The target is an exonuclease domain-containing protein from Euteleostomi.

Target sequence, possibly a single domain: MAGSREVVAMDCEMVGLGPLRESGLARCSLVNVYGAVLYDKFIRPEGEITDYRTRVSGVTPQHMVGATPFAVARLEVPFPSSPTAAEL

Starting nanobody, numbered sequentially like the target: QVQLVESGGGLVQAGGSLTLSCVASGRTDSINIMGWFRQAPGKEREFVAAIVWVTGSPNYADSVKGRFTISRDDAKNTVYLQMNSLKPEETAVYYCAALTYERSGSGWEWVLYWGQGTQVTVSS

All structures and binding effects here are computed rather than measured, so they may be mistaken.

## Candidate 1

With isoleucine in place of Val52 in CDR2 and tyrosine in place of Trp110 in CDR3, predicted binding is much stronger. Ile52 lies against the target's Tyr39 and Glu76, as valine did. Tyr110 keeps tryptophan's backbone hydrogen bond to target Val8 and its nonpolar contacts with Val8, Met10, Leu30, Val77 and Pro78, and adds a hydrogen bond to the Pro78 backbone. That bond may contribute, although neither change is tested alone and hydrogen bonds from binder Asn32 and Ser57 are lost. This candidate becomes the parent sequence.

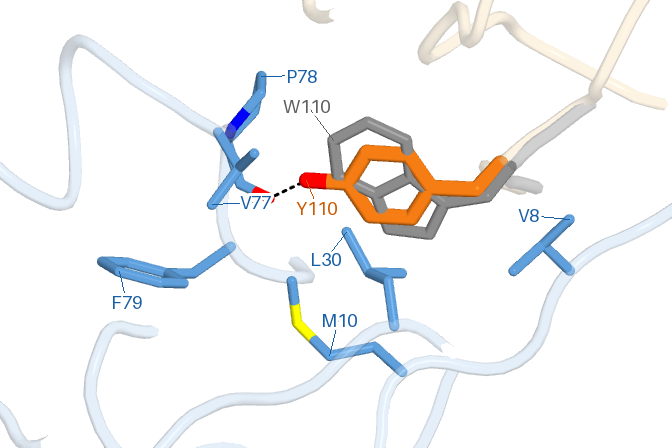
Tyrosine in place of Trp110 beside Val8, Met10, Leu30 and Pro78, with the old side chain gray, the new one orange and target residues blue. Only one of the repeated predictions is pictured each time, with dashes for its possible hydrogen bonds; the text counts only contacts that most of the models share.

## Candidate 2

Leucine in place of Glu109 in CDR3 makes the modelled interaction weaker. Both side chains touch the target's Val7, but only glutamate forms a salt bridge with its Arg5. Losing that charge pairing probably explains the decline, and Glu109 stays.

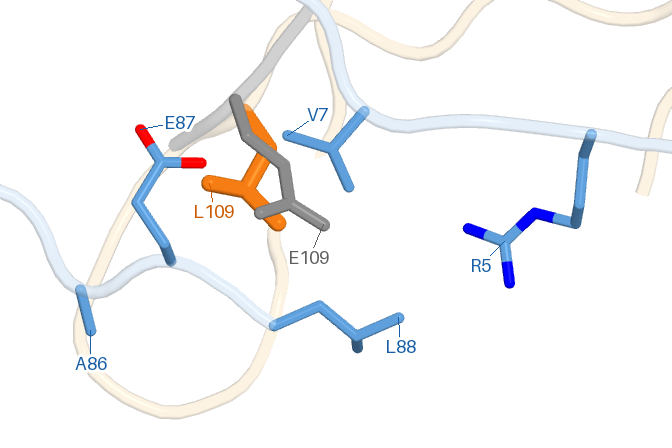
Leucine in place of Glu109, with target Arg5 and Val7.

## Candidate 3

This candidate has asparagine in place of Ser57 and phenylalanine in place of Asn59, and by the model it is far less likely to bind. The original CDR2 residues only graze target Lys41 and Val37, respectively. No reliable complex is predicted, so contacts cannot explain the result, and both changes are dropped.

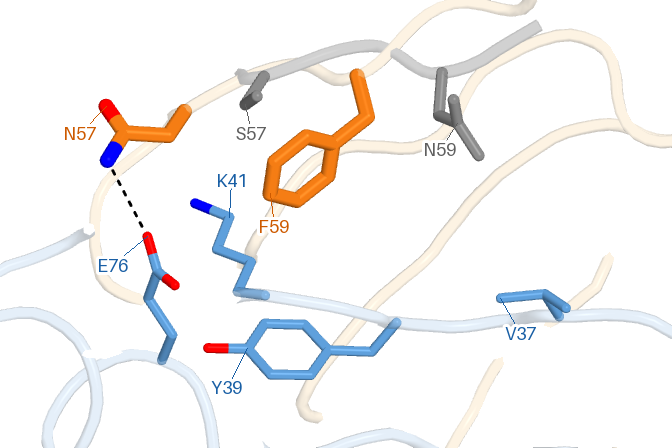
Asparagine in place of Ser57 and phenylalanine in place of Asn59, near target Val37, Tyr39 and Lys41.

## Candidate 4

Isoleucine in place of Val111 in CDR3 leaves predicted binding about the same. The larger side chain still meets target Arg5 and also reaches Val7. However, binder Glu109 loses its salt bridge with Arg5, and binder Phe47 leaves target Ala36. Gain and losses may cancel, and the parent sequence is retained.

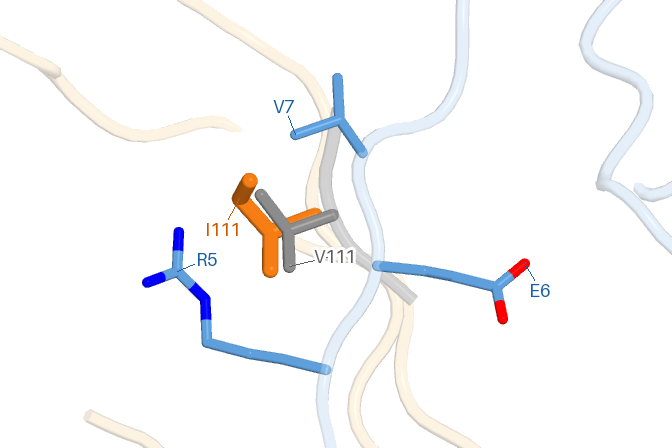
Isoleucine in place of Val111, beside target Arg5, Glu6 and Val7.

## Candidate 5

When isoleucine stands in place of both Thr55 and Val111, the modelled interaction gets much weaker. There is no dependable structure to inspect. Since Ile111 alone is roughly neutral, suspicion falls on position 55 in CDR2, where threonine hydrogen-bonds to target Glu76 and isoleucine has no hydroxyl to offer. Neither change is kept.

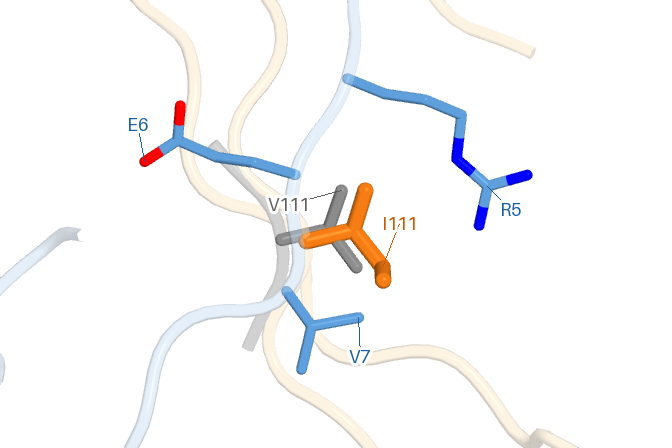
Isoleucine in place of Val111, shown with target Arg5 and Val7.

## Candidate 6

Serine in place of Thr55, together with aspartate in place of Ser57, gives stronger predicted binding. Ser55 preserves the hydrogen bond and close contact with target Glu76. Whereas Ser57 hardly reached target Lys41, Asp57 forms a salt bridge with it, though it also brings a negative charge near Glu76. The attraction plausibly outweighs the repulsion, but the changes are not separated here. Both enter the parent sequence.

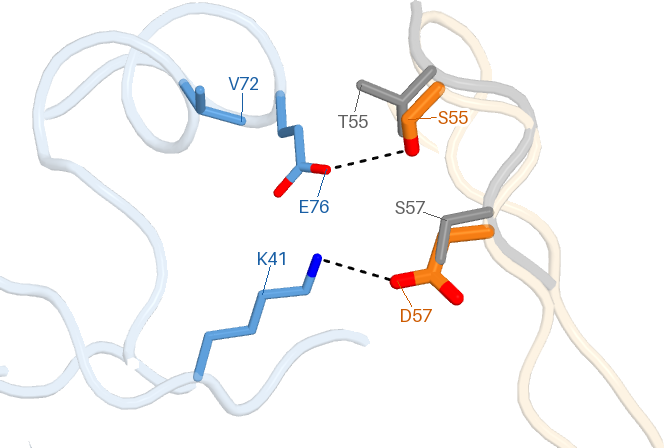
Serine in place of Thr55 and aspartate in place of Ser57, with target Lys41 and Glu76.

## Candidate 7

With tyrosine in place of Ile52 and serine in place of Tyr113, the nanobody is much less likely to bind, by the model. Tyr52 keeps isoleucine's contacts with target Tyr39 and Glu76 and extends to Lys41. In CDR3, Ser113 only brushes target Arg5, against which the tyrosine rested. Binder Glu109 also loses its bridge to Arg5, and Leu99 parts from target Leu38. Crowding in CDR2 or a loosened CDR3 could be responsible, and the parent sequence stands.

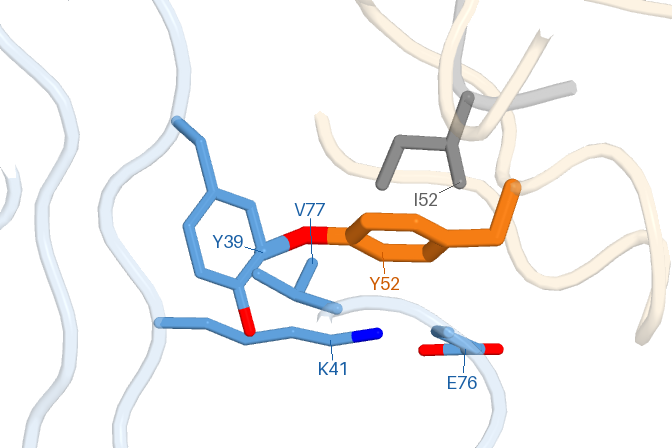
Tyrosine in place of Ile52, among target Tyr39, Lys41 and Glu76.

## Candidate 8

Predicted binding is far weaker with methionine in place of Ile52 and phenylalanine in place of Leu99. In the parent sequence, Ile52 meets target Tyr39 and Glu76, while Leu99 in CDR3 sits against target Val8 and Leu38. Both replacements are hydrophobic, so shape may be the problem, but the model offers no trustworthy arrangement in which to check. Both are discarded.

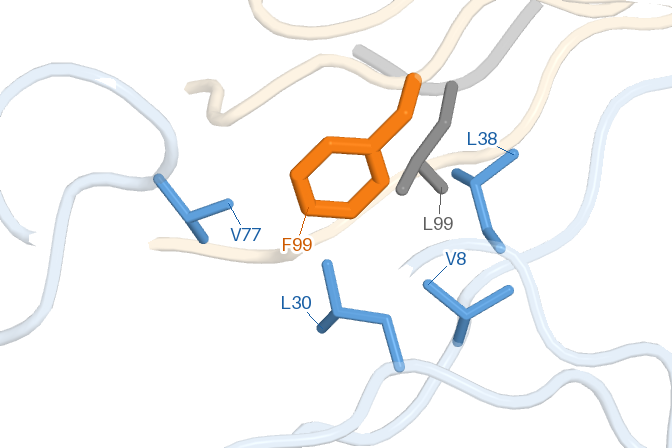
Phenylalanine in place of Leu99, near target Val8, Leu30 and Leu38.

## Candidate 9

Leucine in place of Tyr110, on its own, makes the modelled interaction much weaker. Leucine still touches the target's Met10 and Leu30, but its contacts with Val8 and Pro78 disappear, including the hydrogen bonds to their backbones. Hydrophobicity alone seems insufficient here: the site appears to need the reach of an aromatic ring, and perhaps its hydroxyl. Tyr110 remains.

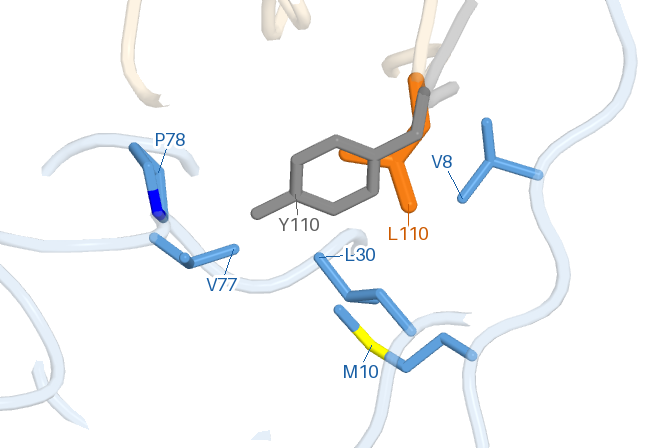
Leucine in place of Tyr110, with target Val8, Met10, Leu30 and Pro78.

## Candidate 10

Methionine in place of Leu112 in CDR3 makes the nanobody more likely to bind, by the model. The backbone hydrogen bond and packing with target Glu6 persist, while the side chain exchanges target Asn32 and Leu38 for Val8. The binder's framework also gains contacts, Phe37 with target Tyr34 and Trp114 with Glu6, although Val111 leaves Arg5. The flexible, unbranched methionine may let this region settle more closely. Met112 joins the parent sequence.

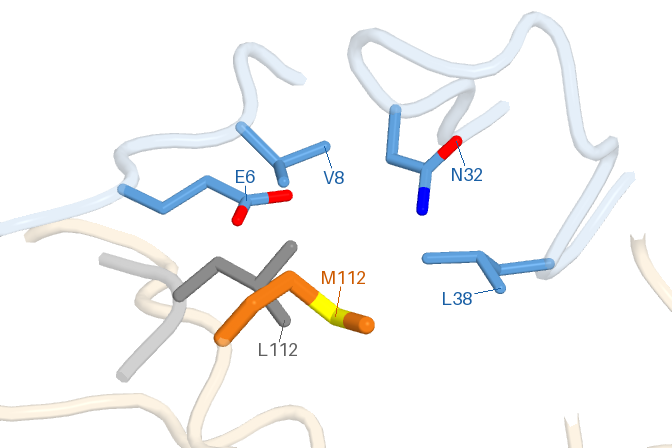
Methionine in place of Leu112, among target Glu6, Val8, Asn32 and Leu38.

## Candidate 11

With tyrosine in place of the binder's Asn32 in CDR1, predicted binding is weaker. Asparagine hydrogen-bonds to the backbone of target Glu76 in the parent sequence, whereas the ring leans against Val77 and Pro78. The added nonpolar contact apparently does not repay the lost bond, so Asn32 is retained.

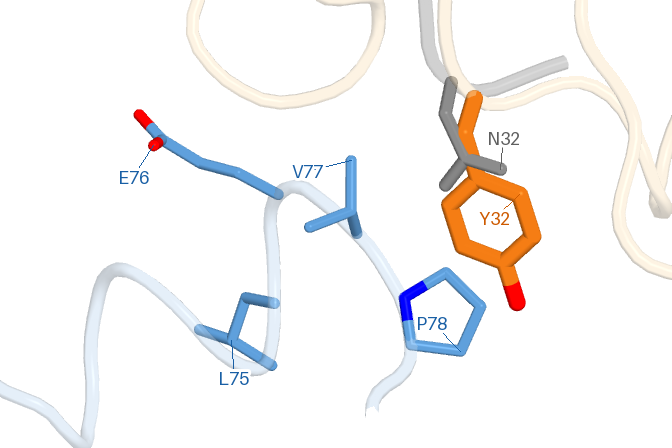
Tyrosine in place of binder Asn32, beside target Glu76, Val77 and Pro78.

## Candidate 12

The modelled interaction gets much weaker with phenylalanine in place of Asp57 and leucine in place of Tyr110. Phe57 touches target Lys41 but cannot form aspartate's salt bridge, and Leu110 keeps only target Leu30 from tyrosine's set of partners. Because Leu110 is very damaging alone, the cost of Phe57 is unclear. Neither is adopted.

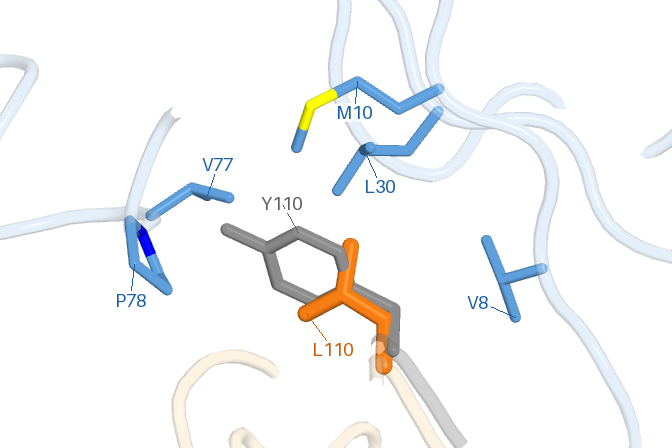
Leucine in place of Tyr110, shown with target Met10, Leu30 and Pro78.

## Candidate 13

Threonine in place of both Ser55 and Glu102 leaves the nanobody far less likely to bind, by the model. Thr55 meets target Glu76 much as serine does. Thr102 in CDR3, however, gives up glutamate's salt bridge with target Arg5 and finds no stable partner. Binder Asn59 also loses a hydrogen bond to the backbone of target Val37. The missing charge is the likelier cause, though it is not isolated, and the parent sequence is unchanged.

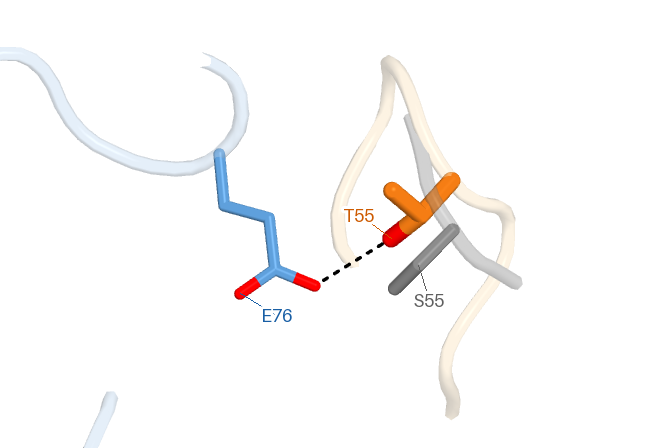
Threonine in place of Ser55, next to target Glu76.

## Candidate 14

Glutamate in place of Val54 and leucine in place of Tyr110 give much weaker predicted binding. Glu54 in CDR2 keeps valine's contact with target Leu75 and also meets Glu76, a potentially repulsive neighbor. Leu110 touches target Val8, Met10 and Leu30 but lacks tyrosine's hydrogen bonds and Pro78 contact. It could account for the decline by itself, and both changes are set aside.

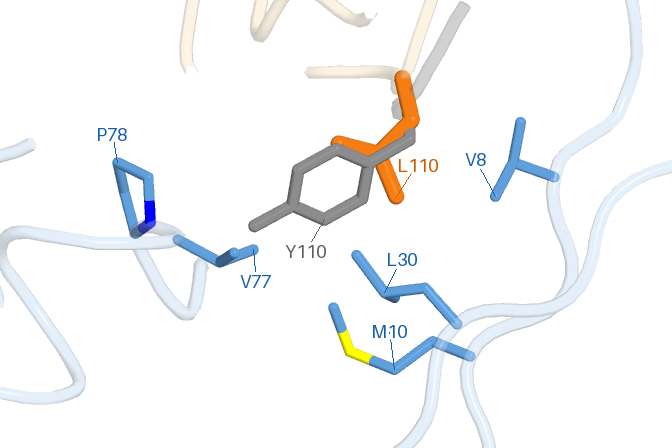
Leucine in place of Tyr110, near target Val8, Met10 and Leu30.

## Candidate 15

With alanine in place of Val54 and glutamate in place of Tyr110, the modelled interaction is far weaker. No credible complex emerges, so any explanation is tentative. Alanine offers target Leu75 less surface than valine does, and glutamate would put a charge among the target's nonpolar Val8, Met10 and Leu30. The parent sequence stays.

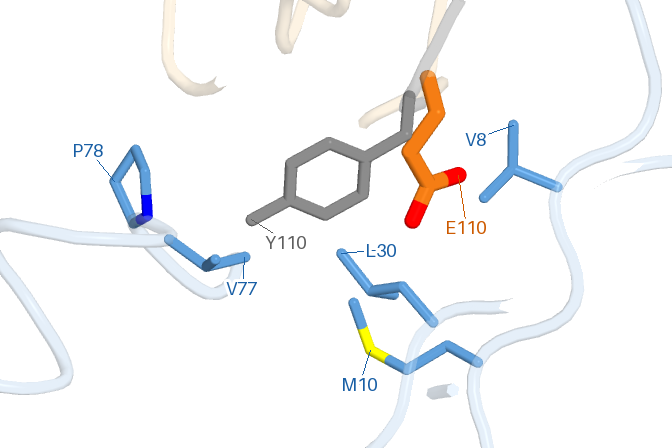
Glutamate in place of Tyr110, with target Val8, Met10, Leu30 and Pro78.

## Candidate 16

This candidate carries aspartate in place of Glu109 and leucine in place of Tyr110, and its predicted binding is much weaker. Aspartate keeps the charge but loses target Arg5 and Val7, perhaps because it is shorter. Leu110 holds the backbone bond to target Val8 and touches Leu30 and Pro78, yet loses the Met10 and Val8 packing and the Pro78 hydrogen bond. Aspartate's share cannot be separated from leucine's, and neither is kept.

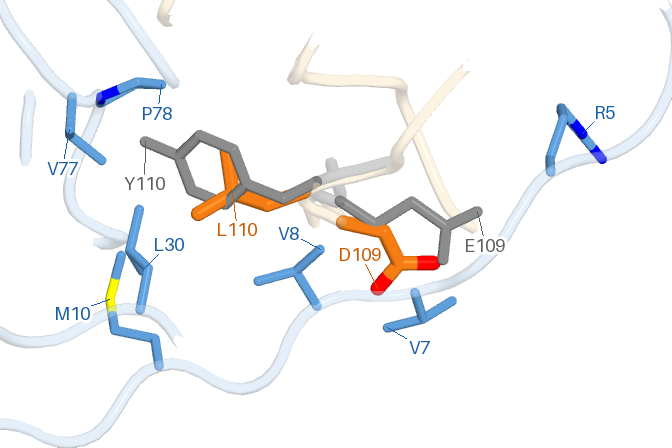
Aspartate in place of Glu109 and leucine in place of Tyr110, with target Arg5, Val7, Leu30 and Pro78.

## Candidate 17

Tryptophan in place of Tyr110 and leucine in place of Met112 restore the starting residues, and by the model the nanobody is much less likely to bind. Trp110 adds contact with target Val77 but lacks the hydrogen bond to Pro78. Leu112 trades target Val8 for Leu38, and binder Phe37 loses target Tyr34. The result agrees with the earlier gains at these positions, and Tyr110 and Met112 stay.

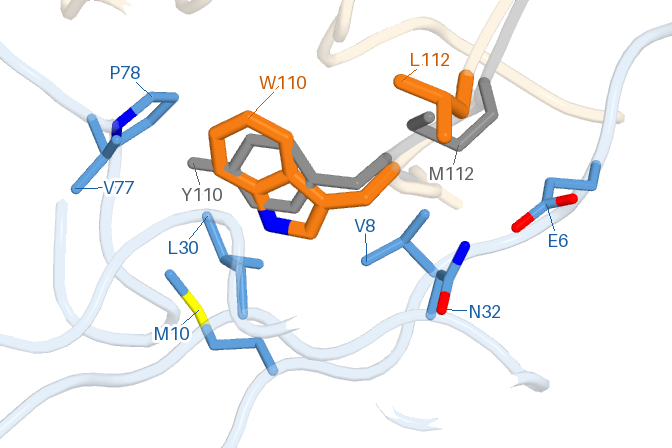
Tryptophan in place of Tyr110 and leucine in place of Met112, with target Glu6, Val8, Leu30 and Pro78.

## What the predictions favor

The best design is candidate 10, which carries Ile52, Ser55, Asp57, Tyr110 and Met112. Its interface is modelled with confidence, and its predicted binding is much stronger than that of the starting nanobody.

Final sequence: QVQLVESGGGLVQAGGSLTLSCVASGRTDSINIMGWFRQAPGKEREFVAAIIWVSGDPNYADSVKGRFTISRDDAKNTVYLQMNSLKPEETAVYYCAALTYERSGSGWEYVMYWGQGTQVTVSS

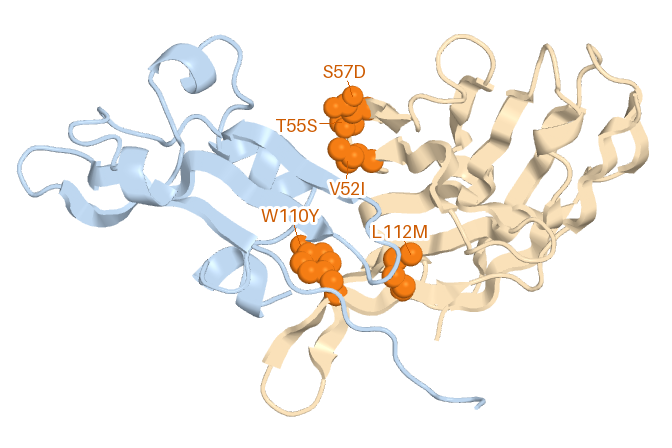
The final complex, with the target pale blue, the binder pale orange and the side chains that differ from the start as orange spheres.

In CDR3, the predictions favor tyrosine at 110, covering the target's nonpolar Val8, Met10, Leu30 and Pro78 and hydrogen-bonding to the Pro78 backbone. Methionine is preferred to leucine at 112, and the backbones at both positions pair with the target's, at Val8 and Glu6. Glutamates at 102 and 109 suit target Arg5, while position 111 accepts valine or isoleucine.

In CDR1 and CDR2, the favored residues around target Glu76 are asparagine at 32 and a small hydroxyl side chain at 55. Isoleucine at 52 against target Tyr39 and aspartate at 57 opposite Lys41 complete this side, although their support comes from paired changes.

The clearest things to avoid are leucine at 110, leucine at 109 and tyrosine at 32. Paired changes also argue, less firmly, against a charge at 110, a neutral residue at 102, isoleucine at 55 and aromatic rings at 52 or 99. Overall, the predictions favor well-fitting nonpolar side chains that leave the surrounding hydrogen bonds and salt bridges intact.